Researcher: The target is a phage tail assembly protein from Anaerovibrio slackiae, possibly just one domain of it.

Target sequence: MPEAVNGADEKANCVVIHLEKPLANGIDTLTLDFDRVNGYTLTLIEKAARKEDRELLTPALSNIYHAMVAAKAAGMHYDAILKLSGKDFTAVCLKVQHFLLG

Starting nanobody: QVQLVESGGGLVQAGGSLRLSCAASGATLSDYAMTWFRQAPGKEREFVAAVSWNGIYTTYLPSVKGRFTISRDNAKNTVYLQMSSLKPEDTAVYYCGGSLLFISFKEENIDYWGQGTQVTVSS

Predicted starting complex, target first:
């Protein structure tokens, strides 16, 4: 079956990103369900991001923090987000920033 | 309060199979990434397998990949580890753990632990 799900599973806080380079399982889209991210999980993510880089002054602006928010929303480890192509990673981070600031 | 109870361990011959279960009470497992760790005598606890809260992402210790399968059944509030082609080096106490954020390879990032179930693989 095709792995692309453009628009078919859309929710109010669900964003679909079409990946330039498919994931290891062959899926070429990344679905970010931001309904899975609330203030409590963002607080935990800030703590986790500081564990990765204790010198972070503003974790909410860092790429590692954005990767962690995306990972929570997508249901994967944030290392998988960090390993996306530069273009795909940037697209993901922009969607996360839009969700956070928006 | 969250309680995790592992079961399904036991003694099995090399080449055999076991299915471990991890049942939760006090929490809905679909809110958690679930991980299996194991600890052999005299060794540190090591990551074995994990599954994300939505079931889409799984990852495995390289030495068990292709032999072990992690899965979850949200209707039963349970996560499983199907182990096949078991080897003596798989002998350990197996623990399930839950993490509220995402899959974690490190025991320090696990929010809740079970008590463990013994798996012994004889040659």
């Amino acid at each position: 079956m095709p792995e692309a799900v453009n628009g078919a599973d859309e929710k109010a806080n669900c964003v679909v990103i079409h990946l330039e380079k498919p994931l290891a399982n062959g899926i070429d889209t990344l679905t970010l369900d931001f309904d899975r991210v609330n203030g409590y999980t963002l607080t935990l993510i800030e703590k986790a991001a500081r564990k990765e880089d204790r010198e972070l002054l503003t974790p909410a602006l860092s790429n590692i923090y954005h990767a962690m928010v995306a990972a929570k929303a997508a249901g994967m480890h944030y290392d998988a987000i960090l390993k996306l192509s530069g273009k795909d990673f940037t697209a993901v981070c922009l969607k996360v920033q839009h969700f956070l600031l928006g | 309060q969250v309680q995790l109870v592992e079961s399904g361990g036991g003694l099995v011959q090399a080449g055999g199979s076991l299915r471990l279960s991890c049942a939760a009470s006090g929490a809905t497992l679909s809110d958690y990434a679930m991980t299996w760790f194991r600890q052999a005598p005299g060794k540190e606890r090591e990551f074995v397998a994990a599954v994300s809260w939505n079931g889409i992402y799984t990852t495995y210790l390289p030495s068990v990949k292709g032999r072990f399968t992690i899965s979850r059944d949200n209707a039963k509030n349970t996560v499983y580890l199907q182990m096949s082609s078991l080897k003596p080096e798989d002998t350990a106490v197996y623990y399930c753990g839950g993490s509220l954020l995402f899959i974690s390879f490190k025991e320090e990032n696990i929010d809740y632990w079970g008590q463990g179930t013994q798996v012994t693989v004889s040659s």

Where is the binding site?

Modeller: It spans a helical surface and an adjoining loop. Numbering each chain sequentially, the binder's CDR1 meets target R36, CDR2 lies along target K72 to M76, and CDR3 covers a largely nonpolar patch including target L44, I45 and M68. All structures and binding effects here are computed, not measured.

Researcher: What does S52L+E108F, in CDR2 and CDR3, do to the starting design?

Modeller: Predicted binding is far weaker, and no reliable pose emerges. Binder S52 originally hydrogen-bonds to the backbone of target G75, while binder E108 only grazes target K51. Leucine loses the hydroxyl and may crowd the loop, but either replacement could be responsible.

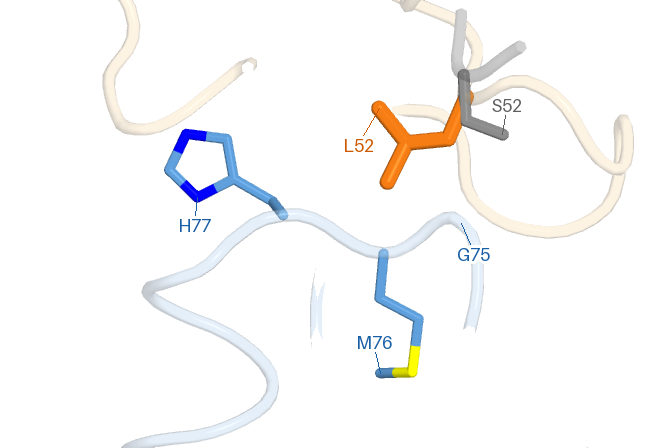
S52L beside target G75, M76 and H77, with the old side chain gray, the new one orange and target residues blue. Only one of the repeated predictions is pictured each time, with dashes for its possible hydrogen bonds; some don't hold up in repeat predictions, and the text doesn't count them.

Researcher: And I103L, in CDR3?

Modeller: It is predicted to improve binding. Isoleucine only brushes target H77, whereas leucine, branching farther from the backbone, settles against target M76. That nonpolar contact may explain the gain, although binder L100 loses touch with target L44. This design becomes the current lead.

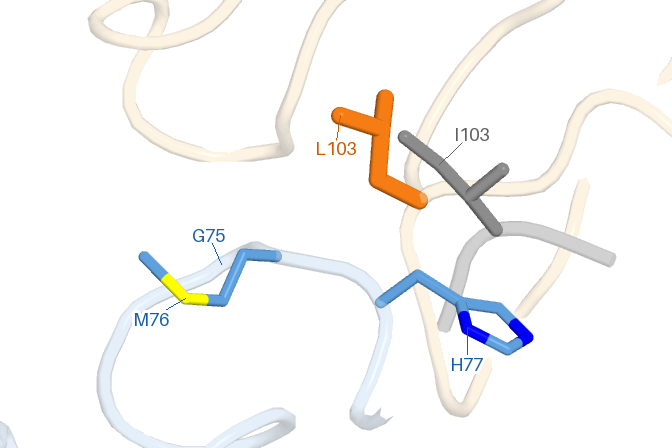
I103L near target G75, M76 and H77.

Researcher: What about L101I, in the same loop?

Modeller: Predicted binding is weaker, so leucine stays. Both side chains rest on target L44 and I45, and isoleucine also reaches target T41. Elsewhere, binder L103 gains a hydrogen bond to target H77 and binder F102 leaves target K72. These contacts don't readily explain the decline.

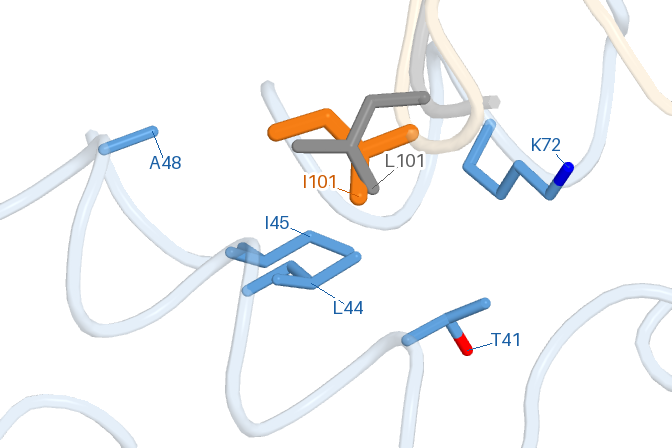
L101I among target T41, L44 and I45.

Researcher: How does N54L fare in CDR2?

Modeller: It is predicted to impair binding severely, leaving no trustworthy pose. Binder N54 hydrogen-bonds to the backbone of target A74. Leucine is similar in size but cannot make that bond, which suggests the polar amide matters.

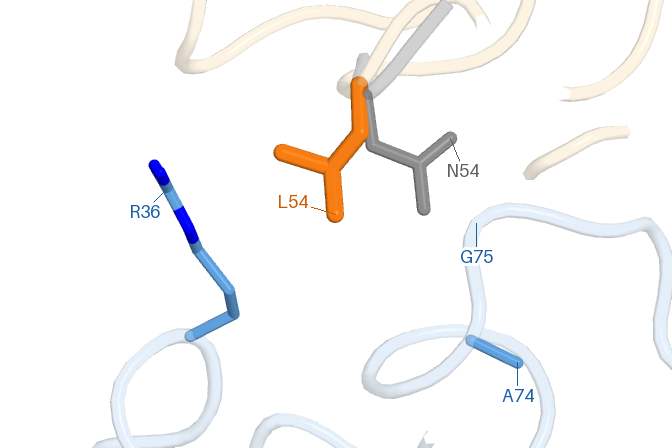
N54L laid onto the earlier design's pose, near target R36, A74 and G75.

Researcher: What happens with S52G+L100F?

Modeller: Predicted binding is stronger, making this the current lead. Binder F100 keeps leucine's contact with target Y40 and its backbone hydrogen bond to target K72, and adds packing against target T41, L44 and K72. Binder G52 scarcely meets target G75, while binder Y57 gains contacts with target T29, L30 and A74. The broad ring plausibly covers the helical surface better, but the replacements share the credit.

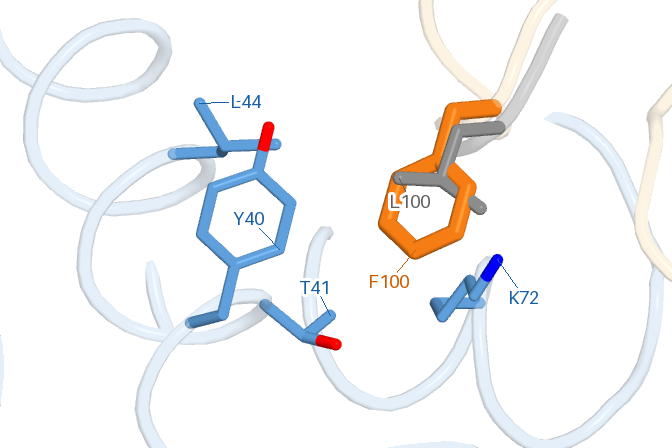
L100F against target Y40, T41, L44 and K72.

Researcher: And F102S, in CDR3?

Modeller: Predicted binding is about the same, and the current lead stands. Phenylalanine lies across target A71, K72, G75, M76 and H77. Serine keeps only H77 of these, but the backbone hydrogen bond with target Y78 survives. Despite its many contacts, the ring appears dispensable here.

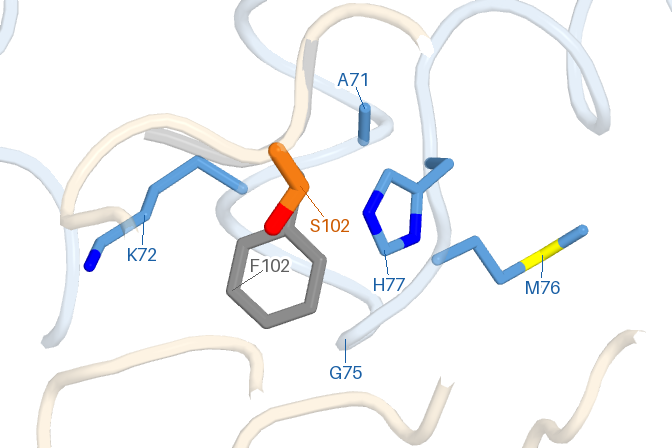
F102S beside target A71, K72, G75, M76 and H77.

Researcher: What does I56S+F105L do?

Modeller: The pair is predicted to impair binding and is dropped. In CDR2, serine gives up most of isoleucine's contact with target I27. In CDR3, leucine loses phenylalanine's packing on target H77 and D79 and its backbone bond to D79. Binder Y57 also sheds its recently gained contacts. Either smaller side chain could cost useful packing.

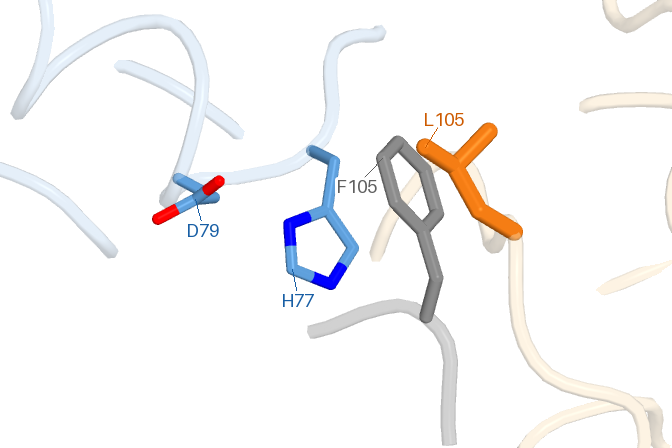
F105L near target H77 and D79.

Researcher: And T35N+I56T?

Modeller: Predicted binding is much weaker, so neither is kept. In CDR1, threonine just reaches target H77, and asparagine makes no lasting contact. Binder T56 only skims target A4 and I27, where isoleucine packs against I27. A nonpolar side chain may suit position 56, though both polar replacements there come with a second change.

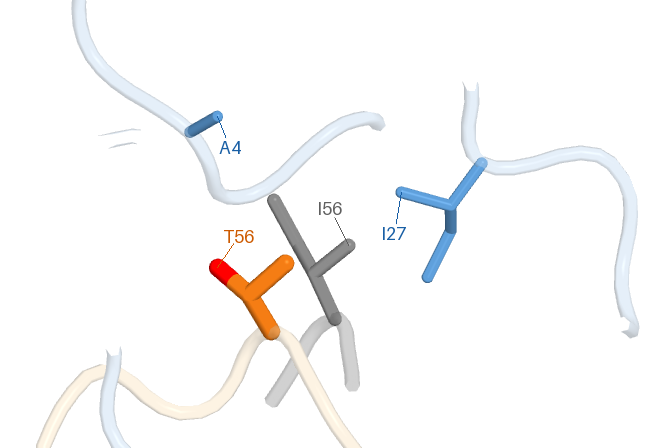
I56T near target A4 and I27.

Researcher: How about S30N+A33N, both in CDR1?

Modeller: Together they are predicted to improve binding, and they join the current lead. Binder position 30 keeps its backbone hydrogen bond to target R36. Position 33 trades a glancing contact with target H77 for one with target G75, and binder F102 leaves target K72. The contacts offer no clear reason for the gain.

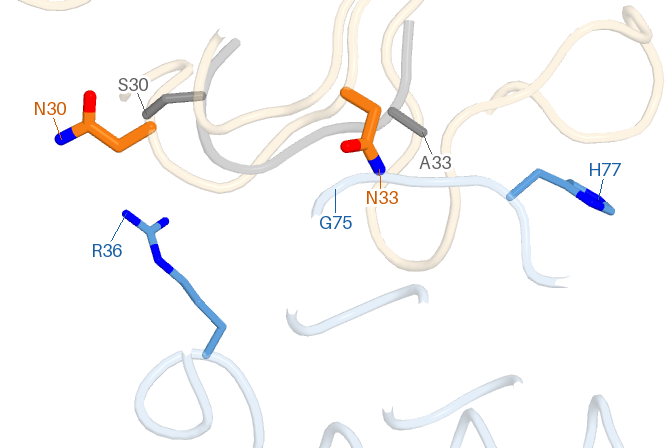
S30N+A33N with target R36, G75 and H77.

Researcher: What comes of N30S+L103I?

Modeller: Predicted binding is essentially unchanged, so the current lead stays. Serine bonds to target R36 through its backbone, just as asparagine does. Isoleucine loses leucine's packing and backbone bond with target M76 and only brushes target H77. Leucine's earlier advantage may depend on the surrounding residues.

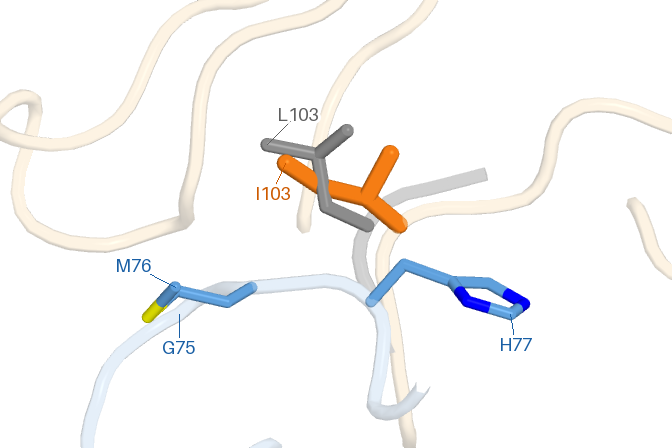
L103I beside target G75, M76 and H77.

Researcher: And N30S+F100H?

Modeller: This design is predicted to impair binding sharply and is set aside. Binder S30 keeps the bond to target R36. Histidine preserves phenylalanine's contacts with target L44 and K72, adds target Y40 and T41, and hydrogen-bonds to T41, while binder L103 loses its backbone bond with target M76. Since N30S is tolerated in the previous design, histidine is the likelier cause, perhaps because its polar ring suits the surface around L44 poorly.

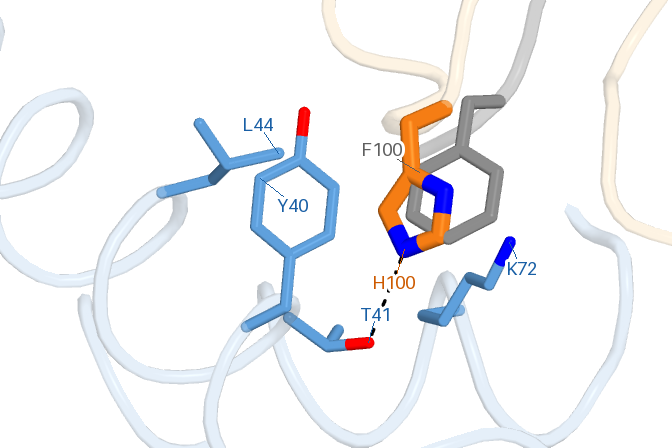
F100H among target Y40, T41, L44 and K72.

Researcher: What about G52S+F100Y?

Modeller: Predicted binding holds level, leaving the current lead in place. Binder S52 sits closer against target G75 than glycine does. Tyrosine touches the same target residues as histidine, including the hydrogen bond to T41. Their different outcomes suggest that a larger, less polar ring matters more than that bond.

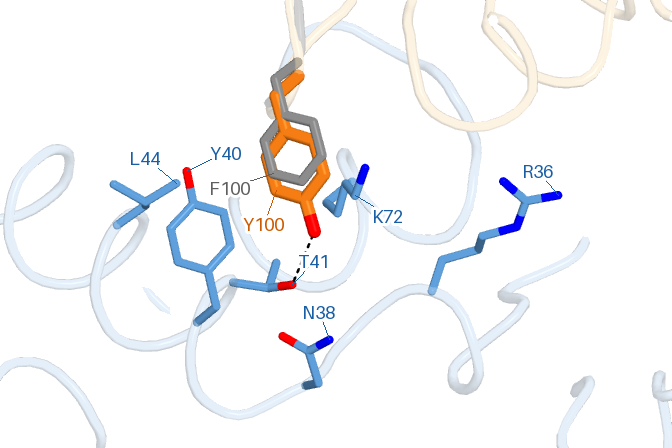
F100Y with target Y40, T41, L44 and K72.

Researcher: How does N33Q+F100L compare?

Modeller: Predicted binding is weaker, and the pair is discarded. Binder Q33 grazes target H77 instead of G75. Leucine keeps the backbone bond to target K72 but swaps phenylalanine's packing on target L44 and K72 for Y40. Binder N54 also loses its bond to target A74. This fits a preference for a large ring at 100, without isolating it.

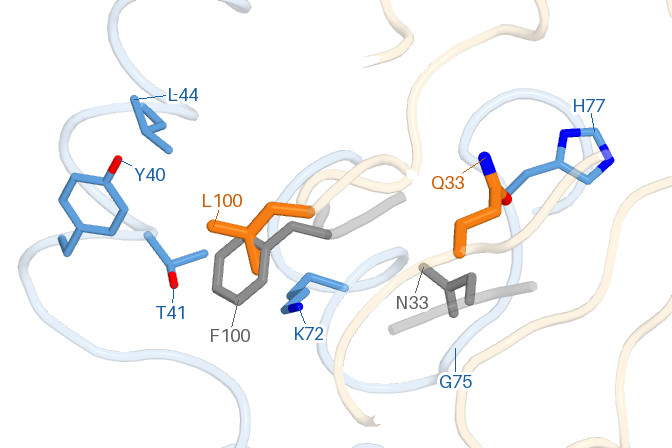
N33Q+F100L near target Y40, L44, K72, G75 and H77.

Researcher: And L103I alone?

Modeller: It has no appreciable effect on predicted binding, so leucine remains. This time isoleucine keeps the backbone bond with target M76 and nestles against target G75, M76 and H77. Either nonpolar side chain seems to serve in the current lead.

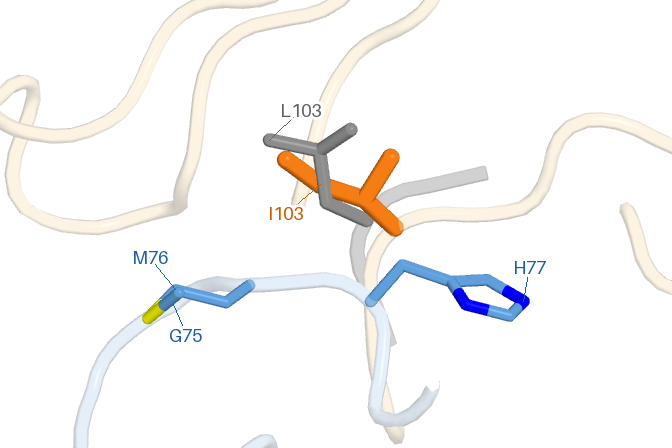
L103I against target G75, M76 and H77.

Researcher: What does G52L+N54E do in CDR2?

Modeller: It is predicted to impair binding greatly, with no dependable pose, and is dropped. Leucine adds bulk where binder G52 lies near target G75. Glutamate is longer and charged, and lacks the amide with which binder N54 bonds to target A74. Either could disturb the fit against this backbone.

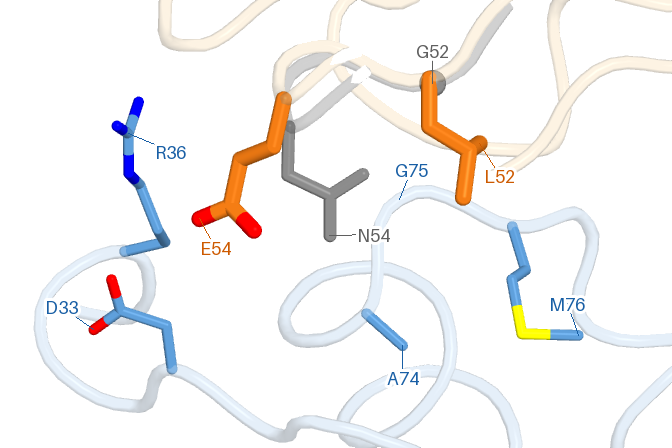
G52L+N54E laid onto the earlier design's pose, near target D33, R36, A74 and G75.

Researcher: And Y57Q, also in CDR2?

Modeller: Predicted binding is far weaker, so tyrosine stays. Its ring spans target L23 and M76, whereas glutamine touches only M76. Binder F102 also loses packing on target M68, A71 and Y78. A slender polar chain probably cannot replace a broad ring between these nonpolar residues.

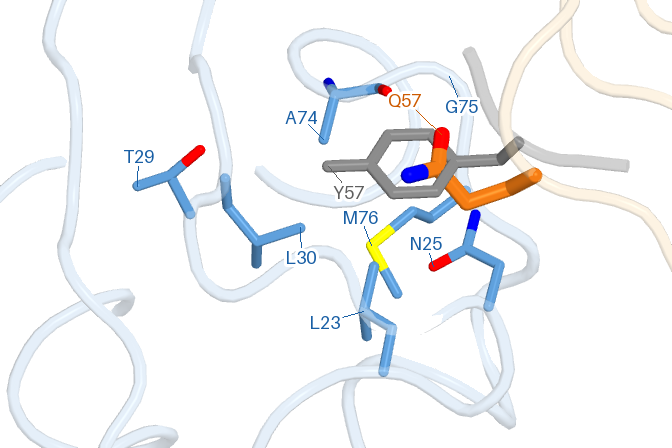
Y57Q near target L23, A74, G75 and M76.

Researcher: How does N54W+F105N fare?

Modeller: The pair is predicted to impair binding heavily and is not kept. The pose is too uncertain to assign new contacts. Bulky tryptophan displaces the amide bonding to target A74, and asparagine removes the ring resting on target H77. Their separate effects are unknown.

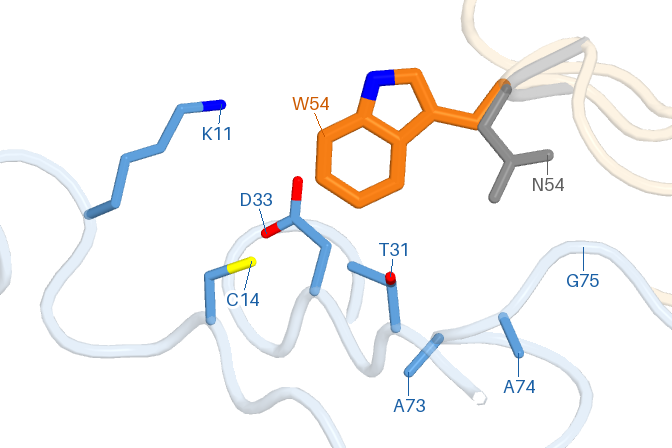
N54W laid onto the earlier design's pose, near target D33, A73, A74 and G75.

Researcher: What about N54S+Y57H?

Modeller: Predicted binding is much weaker, again without a reliable pose, so the current lead holds. Serine may be too short for asparagine's bond to target A74, and histidine offers target L23 and M76 a smaller, more polar ring. Both positions are sensitive to single replacements, so both may contribute.

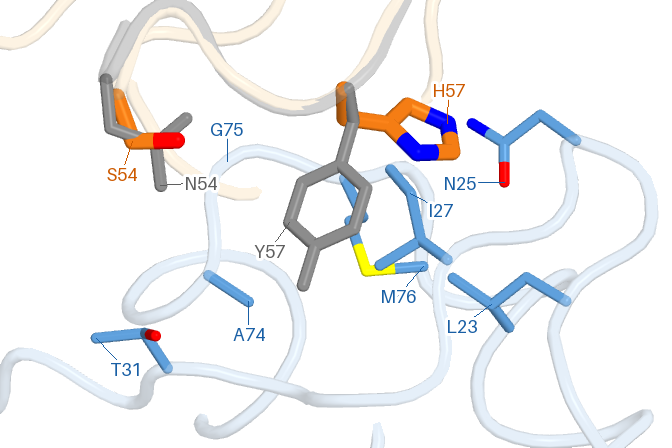
N54S+Y57H laid onto the earlier design's pose, near target L23, A74, G75 and M76.

Researcher: And N109D, in CDR3?

Modeller: Predicted binding stays about the same, and asparagine is retained. Neither side chain makes lasting contact with the target, which probably explains why the added charge matters little.

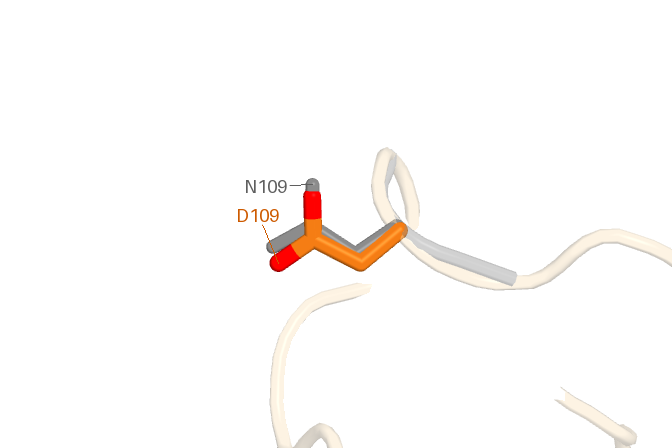
N109D, with no target residue close enough to be drawn.

Researcher: Which design is best overall?

Modeller: The one carrying S30N+A33N+S52G+L100F+I103L. Its predicted binding is far stronger than the starting design's, and its interface is modelled with confidence.

Final sequence: QVQLVESGGGLVQAGGSLRLSCAASGATLNDYNMTWFRQAPGKEREFVAAVGWNGIYTTYLPSVKGRFTISRDNAKNTVYLQMSSLKPEDTAVYYCGGSFLFLSFKEENIDYWGQGTQVTVSS

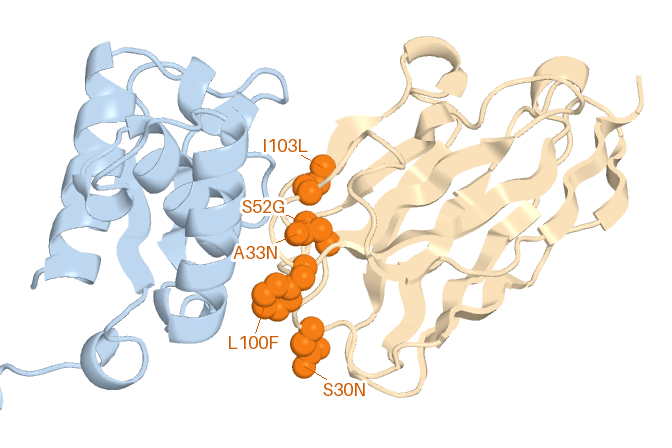
The whole final complex, with the target pale blue, the binder pale orange and side chains that differ from the start as orange spheres.

Researcher: What does this target want from a binder?

Modeller: The predictions favor hydrogen bonds to the backbone around target K72 to M76, flanked by nonpolar packing. The clearest preferences are binder N54, whose amide meets target A74, and binder Y57, whose ring covers target L23 and M76. Nearby, glycine or serine suits binder position 52, and I56 is worth keeping, on evidence from paired replacements. Binder D31 forms a salt bridge with target R36, and binder W53 lies against target D33, R36 and G75, though neither is varied.

In CDR3, the predictions favor phenylalanine or tyrosine at 100 over target L44 and K72, leucine at 101 against target L44 and I45, and leucine or isoleucine at 103 beside target M76. Binder F105 on target H77 and binder N33 may help, but neither is isolated. Binder position 102 tolerates serine, and 109 aspartate.

The predictions argue against replacing binder N54 or Y57, against isoleucine at 101 and, less certainly, against leucine at 52 or histidine at 100. Extra contacts alone do not ensure stronger predicted binding.